The target was a segment of the transposon Tf2-1 polyprotein from Paramuricea clavata. Its binding site lay mainly on a set of strands, where aromatic and aliphatic side chains sat among charged ones, with loops alongside.

Target sequence: MIPSEVLPRPWHTVSADLFKVNNFWYIVIADYYSKFPFVKKLNNLTATTVVNVVRSIFSEQGIPETLICDNGTQFTSAQLQDLAKRYGFRVVTSSLYYPKGPGFIERQVQTVKIKYH

The starting binder was a nanobody (VHH) of 121 residues: EVQLVESGGGLVQPGGSLRLSCAASGSSFIVLLQAWYRQAPGKGRELVAGIYADGRTEYADSVKGRFTISRDNAKNTLYLQMNSLRPEDTAVYYCAFWIVPPGSDKVYNYWGQGTLVTVSS

This is the structural model for those sequences.
């Protein structure tokens, strides 16, 4: 095991954000500390589509301990909470307040949702 | 296929300025996200600045007010204007694009090979 008490682990905390290009929606999920992004197209903004893309990225990259996202309805769905329970990660929703602006780099955490392990 | 080539790195004194360029070659594509990252010796790679297709920008706290990301879509070129350079800005700087080829629903990520910036007296 890599000594973990001094350094954060890669892919321990990740952030998610949405953005639109040419009438298509995309999700960016980034390692919170390195800010390395994974970007995928969303065919729609349904909870099912968001959950499937999150699952796909986590299956390839590993399961983080924490996913930070905004309070948008696509991130507060029962389907995402169920995925978090099954996979053992925690969903933390940020406030709408962004001290320096929106994006995948910085978010403020206002609400914590605790998931069963 | 898309190739990214960084240029503009070099040796500069503290307080100096440099402008990095990242030229993209290849076919038509839709650009989703462009960014500059840097990696100092013995450290992990960190985001310096990013720009979304819709024009939103983000900066690392350590460079806010000193660095400006910009682009010229007609030339498929990404820029980083670096002012008030400090020794801690010494790193290899990489550009990265996230793109979609025409008619595709797959997102591709490309990286340049890097350009060295050294800030030293």
């Amino acid at each position: 095991m890599i000594p973990s008490e001094v350094l954060p682990r890669p892919w321990h905390t990740v952030s998610a954000d949405l953005f639109k290009v040419n009438n298509f929606w995309y999700i960016v999920i980034a390692d919170y500390y390195s800010k390395f992004p994974f970007v995928k197209k969303l065919n729609n903004l349904t909870a099912t589509t968001v959950v499937n893309v999150v699952r796909s990225i986590f299956s390839e990259q590993g399961i983080p301990e924490t996913l930070i996202c905004d309070n948008g309805t696509q991130f507060t769905s029962a389907q995402l909470q169920d995925l978090a329970k099954r996979y053992g990660f925690r969903v933390v929703t940020s406030s709408l307040y962004y001290p320096k602006g929106p994006g995948f780099i910085e978010r403020q955490v206002q609400t914590v949702k605790i998931k069963y392990h | 296929e898309v190739q990214l080539v960084e240029s503009g790195g070099g040796l500069v004194q503290p307080g100096g300025s440099l402008r990095l360029s990242c030229a993209a070659s290849g076919s038509s594509f839709i650009v989703l996200l462009q960014a500059w990252y840097r990696q100092a010796p013995g450290k992990g790679r960190e985001l310096v600045a990013g720009i979304y297709a819709d024009g939103r920008t983000e900066y690392a706290d350590s460079v806010k007010g000193r660095f400006t990301i910009s682009r010229d879509n007609a030339k498929n070129t990404l820029y980083l204007q670096m002012n008030s350079l400090r020794p801690e800005d010494t790193a290899v700087y990489y550009c990265a694009f996230w793109i979609v080829p025409p008619g595709s629903d797959k997102v591709y990520n490309y990286w340049g090979q890097g350009t060295l910036v050294t800030v030293s007296s």

Residues are numbered sequentially along each chain, not by an antibody scheme. Every structure and outcome described here was computed, and none was measured in a laboratory. Each candidate was made from, and compared with, the best design so far, called the reference.

The first candidate carried R56Y in the binder's CDR2, and its binding was expected to decrease relative to the reference. R56 had formed a salt bridge with target D17, whereas the tyrosine variant could not be placed on the target with confidence. A neutral ring cannot balance the charge of a carboxylate, so the lost ion pair was a likely cause.

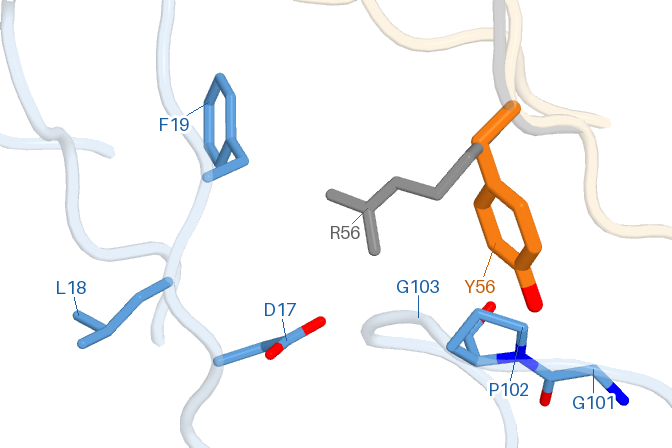
R56Y is overlaid on the earlier pose near target D17 and F19, with the old side chain gray, the new one orange and target residues blue. The close-ups each come from a single predicted structure, whose polar contacts are dashed; a bond that most other predictions lack is treated as absent in the text.

Binding was next evaluated for L33V/Y52Q, which was predicted to weaken it. In CDR1, L33 had rested against target P37 and F104. In CDR2, Y52 had packed against target F19, G103 and F104 and hydrogen-bonded to the F104 backbone. No reliable pose emerged for the variant. Both replacements removed nonpolar surface, but their effects could not be separated.

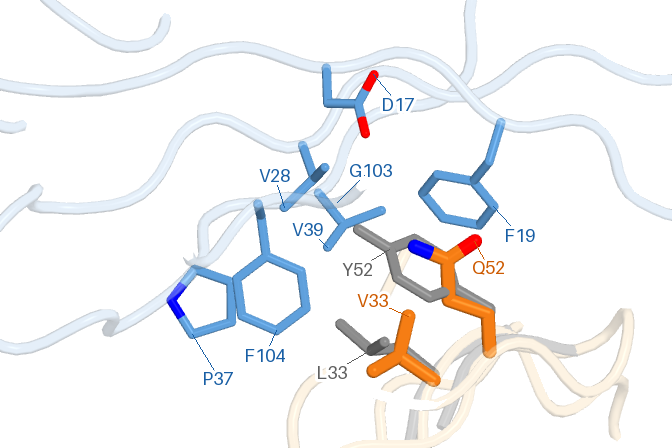
L33V/Y52Q is overlaid on the earlier pose beside target F19, P37, G103 and F104.

Y59V, in CDR2, was predicted to preserve affinity for the target. Neither tyrosine nor valine made a lasting contact there. Elsewhere, hydrogen bonds from binder Y52 and E58 to the backbone of target F104 and I105, respectively, disappeared, which suggested that these bonds contributed little. The starting design remained the reference.

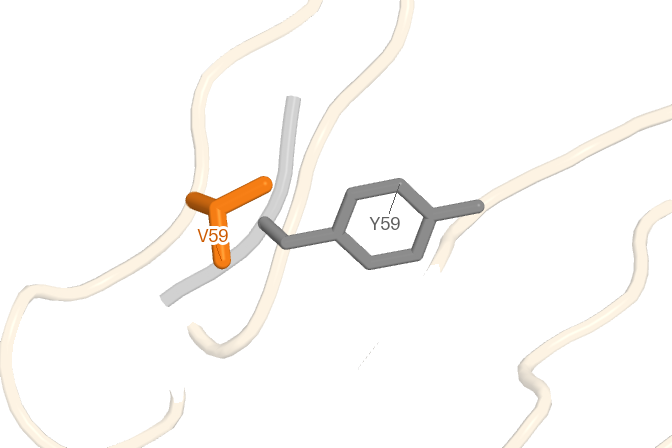
Y59V is shown with no target residue close enough to be drawn.

With Y52V alone, the modelled binder gripped the target about as tightly as the reference did. Valine kept the contact with target F19 but lost those with G103 and F104, including the hydrogen bond. The pose shifted, and binder I30 took over from A53 in packing against target V21. The aromatic ring was apparently dispensable, although removing it brought no gain.

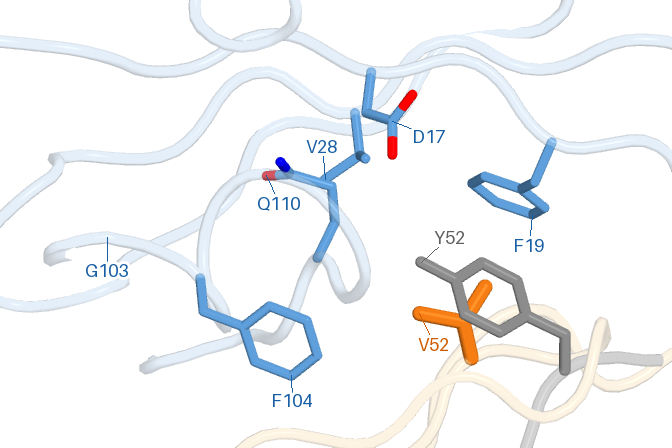
Y52V is shown among target D17, F19, V28, G103 and F104.

For Y52L, binding was expected to stay level with the reference. Leucine reached target F19 and F104, without tyrosine's hydrogen bond. Binder L47 and E58 lost their contacts with target F104, and binder W111 left target F36. Three nonpolar side chains of different size had thus served about equally at position 52, all touching F19, and the reference was unchanged.

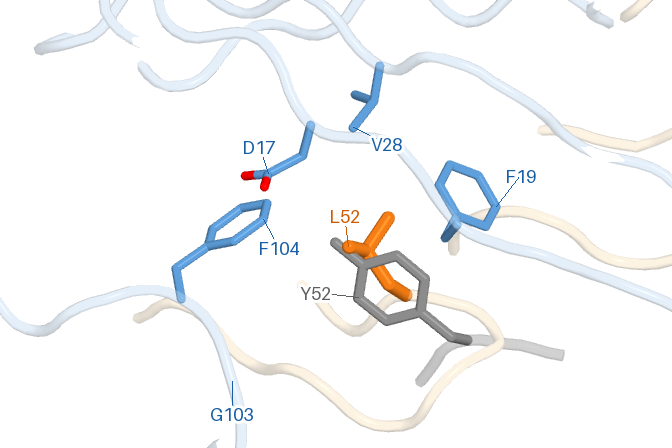
Y52L is shown near target D17, F19, G103 and F104.

The CDR1 replacement I30F was predicted to hurt binding. Isoleucine had only grazed target V21 and N22, and with phenylalanine no convincing arrangement of the complex was found. A bulky ring may have fitted poorly at this edge of the site, but so faint an original contact did not explain the result.

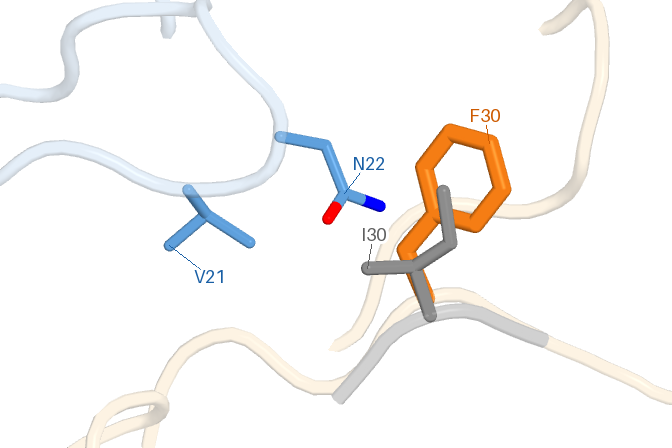
I30F is overlaid on the earlier pose next to target V21 and N22.

W98F, in CDR3, was predicted to reduce affinity relative to the reference. The tryptophan had lain against target P37 and V39, while the phenylalanine variant had no dependable pose. Aromatic character alone was therefore insufficient in the model, and the broader face of the indole was probably needed to cover this nonpolar patch.

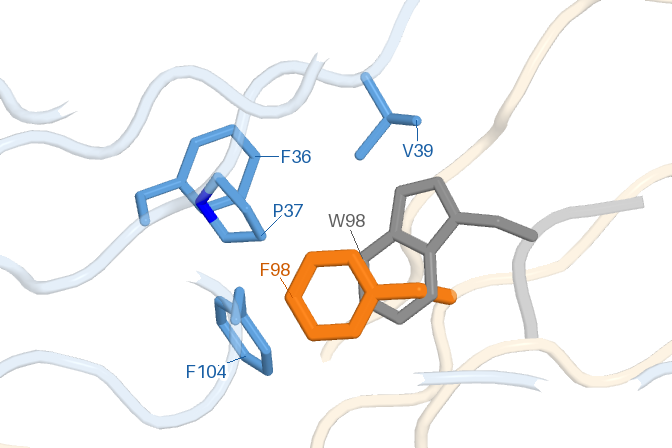
W98F is shown with target F36, P37, V39 and F104.

Once Y52R was made, the binder was expected to hold the target more tightly than the reference did. Arginine retained the packing against target F19 and added a salt bridge to D17. The pose shifted, and binder residues 33, 47, 52 and 58 all gave up contacts with target F104. Arginine can lay its aliphatic stem against a ring while presenting a charge to a neighboring acid, which plausibly explained its advantage over tyrosine, valine and leucine. This candidate became the reference.

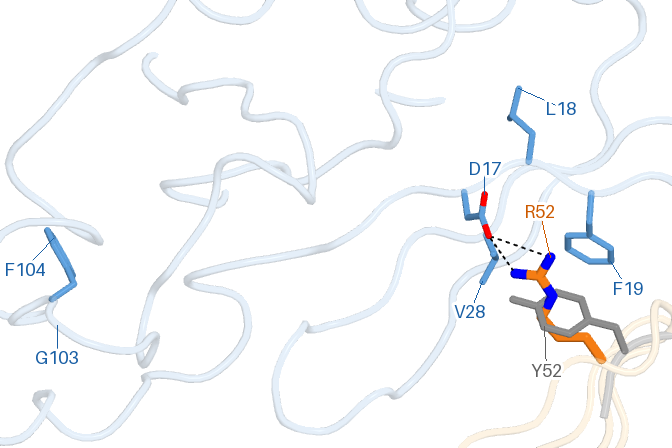
Y52R is shown beside target D17, F19, G103 and F104.

With E58I added in CDR2, binding was expected to increase over the new reference. E58 had both packed against target K35 and formed a salt bridge with it, and isoleucine kept only the packing. Exposed ion pairs often yield little, because both partners must shed water, so nonpolar contact with the lysine's hydrocarbon stem may have been worth more. E58I was carried forward with Y52R.

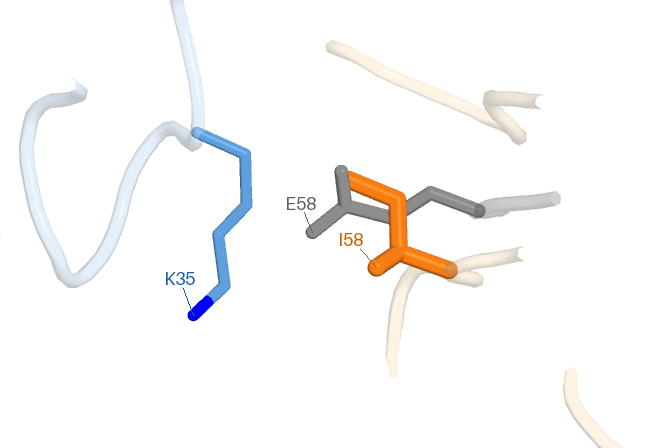
E58I is shown next to target K35.

The same position was then evaluated with I58R, which lowered predicted binding. Arginine still packed against target K35, but it brought a positive charge close to the lysine's own. Repulsion was the likely penalty. Of the three residues compared here, the uncharged one fared best, and I58 was kept.

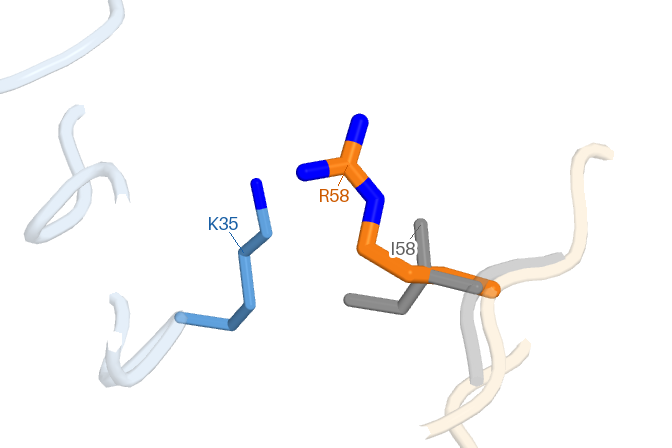
I58R is shown next to target K35.

D105Y, in CDR3, was predicted to reduce affinity sharply. In the reference, binder D105 lay against target K41 and formed a salt bridge with it. The tyrosine variant gave no trustworthy pose. In contrast to the pair at K35, this ion pair appeared important, although the added bulk of the ring could also have contributed.

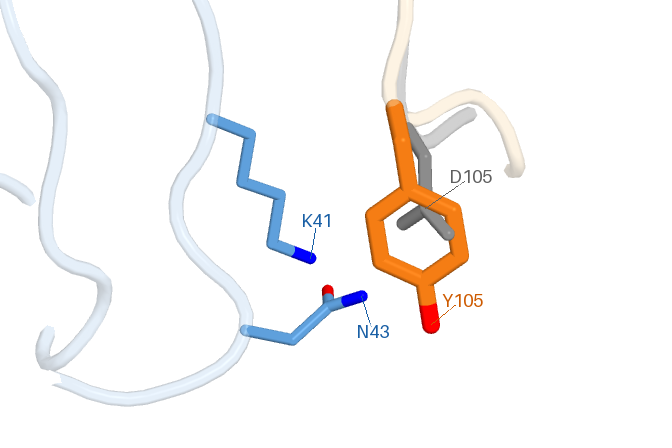
D105Y is overlaid on the earlier pose near target K41 and N43.

With L33I/P102D, the modelled binder gripped the target more firmly than the reference did. Isoleucine packed against target P37, as leucine had, and binder position 102 in CDR3 made no persistent contact as either proline or aspartate. The pose shifted, and framework Y37 of the binder lost its contact with target F36. These changes did not account for the gain, and neither replacement could be credited alone. Both entered the reference.

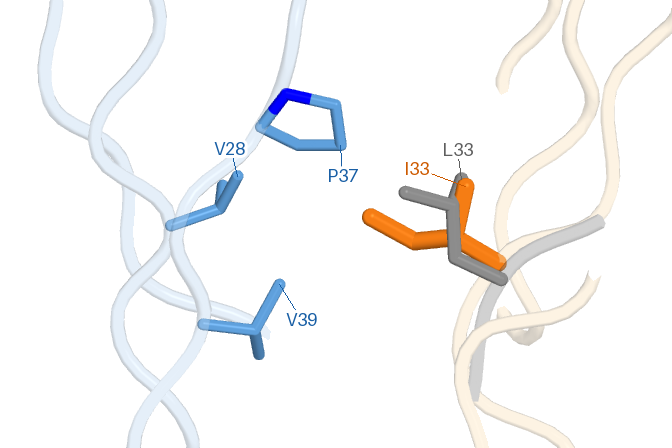
L33I is shown with target V28, P37 and V39.

For W98M, binding was expected to fall far below that of the reference. Tryptophan now packed against target F36 and P37, whereas methionine touched P37 and V39 in a shifted pose, with binder Y37 returning to F36. The site was still occupied, but a slender, flexible chain seemed a poor substitute for a broad, rigid ring. This agreed with the result for phenylalanine.

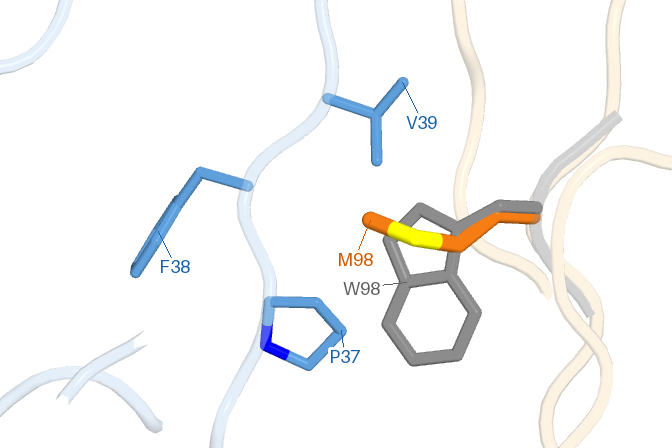
W98M is shown near target P37, F38 and V39, with the old binder laid onto the new pose.

I30E neither helped nor hurt predicted binding. Where isoleucine had merely brushed target V21 and N22, glutamate packed against V21 and hydrogen-bonded to N22. The cost of stripping water from the carboxylate may have cancelled the benefit. This edge of the site had accepted a flexible polar residue, though not the earlier phenylalanine, and the reference kept I30.

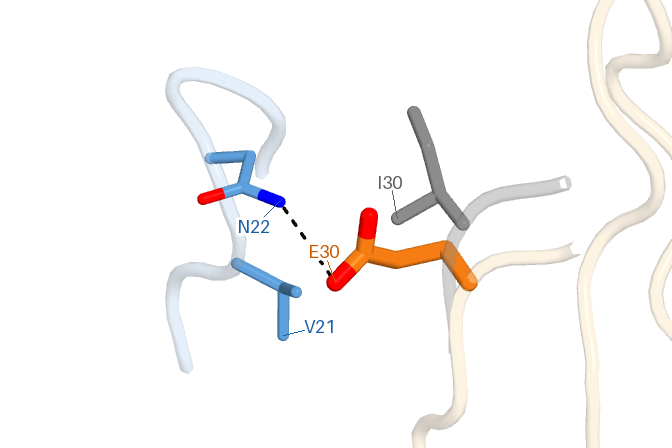
I30E is shown beside target V21 and N22.

I33Y, compared with the reference, was predicted to weaken affinity greatly. Tyrosine still touched target P37, as isoleucine had, but the pose moved. The larger ring probably could not fit where leucine and isoleucine had sat without displacing the binder. Keeping a contact partner was no guarantee of keeping the fit.

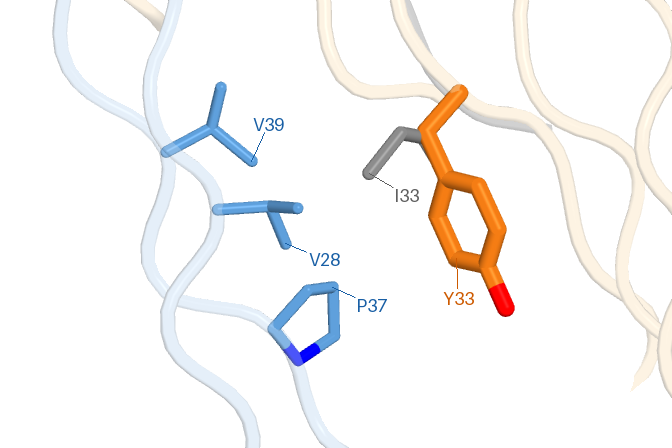
I33Y is shown with target V28, P37 and V39.

Once V100K was made in CDR3, the binder was expected to hold the target about as well as the reference did. Lysine packed against target Y26 as valine had, and binder I33 gained a contact with target V39. The lysine's methylene groups presumably stood in for the valine, while its charge found no partner. The replacement was not adopted.

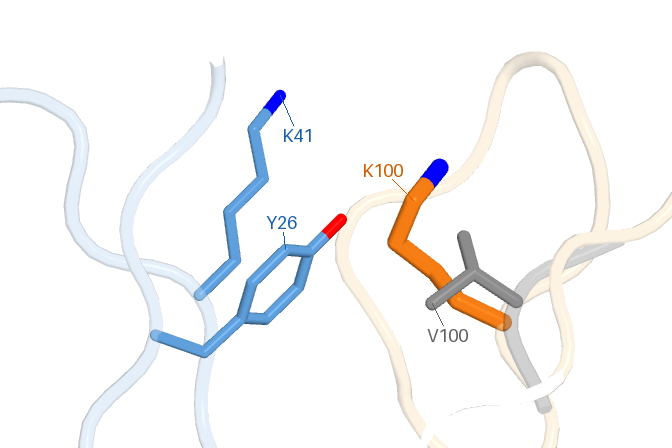
V100K is shown near target Y26 and K41.

For L32F/A53D, binding was expected to decrease steeply relative to the reference. In CDR1, L32 had nestled among target F19, V21 and Y26, and in CDR2, A53 had touched V21. The variant could not be positioned with confidence. Phenylalanine may have crowded the cluster, or aspartate may have pressed a charge against a nonpolar surface, but the pair did not reveal which mattered.

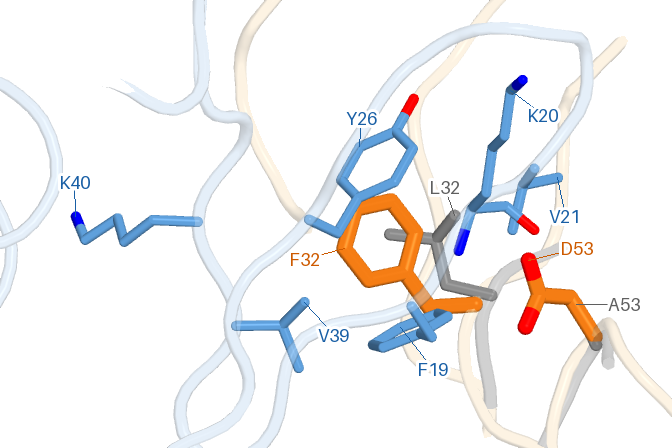
L32F/A53D is overlaid on the earlier pose among target F19, V21 and Y26.

The best design overall was L33I/Y52R/E58I/P102D, which had a confidently modelled interface and was predicted to bind far better than the starting nanobody.

Final sequence: EVQLVESGGGLVQPGGSLRLSCAASGSSFIVLIQAWYRQAPGKGRELVAGIRADGRTIYADSVKGRFTISRDNAKNTLYLQMNSLRPEDTAVYYCAFWIVPDGSDKVYNYWGQGTLVTVSS

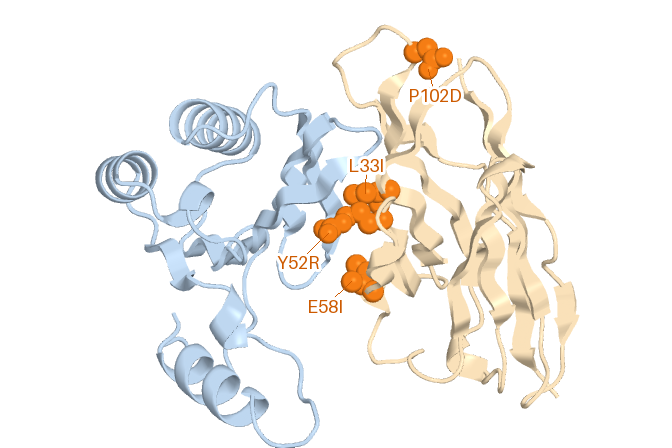
The whole final complex is shown with the target pale blue, the binder pale orange and the side chains that differ from the start as orange spheres.

Taken together, the predictions favored a binder that covered the nonpolar face of the target's strands and paired with the charges at D17 and K41. Arginines at binder positions 52 and 56 met target D17, with R52 also lying against F19, while binder D105 met target K41. Between these charges, binder L32 and A53 covered the cluster of target F19, V21 and Y26. Target P37 was best served by a medium-sized aliphatic residue at binder position 33 and by tryptophan at 98, which also reached F36. Binder V107 covered target V39, and binder position 100 accepted either valine or lysine against target Y26. Near target K35, which binder L47 touched, the predictions preferred an uncharged aliphatic residue at 58, although its own contact was not among those that stood out in the final model.

The predictions argued against replacing binder R56 or D105 with tyrosine, shrinking W98, placing an aromatic ring at 30 or 33, setting a positive charge beside target K35, and combining phenylalanine at 32 with aspartate at 53. Contacts with the target's stretch from G103 to I105 appeared expendable, and an extra hydrogen bond to target N22 brought no predicted gain.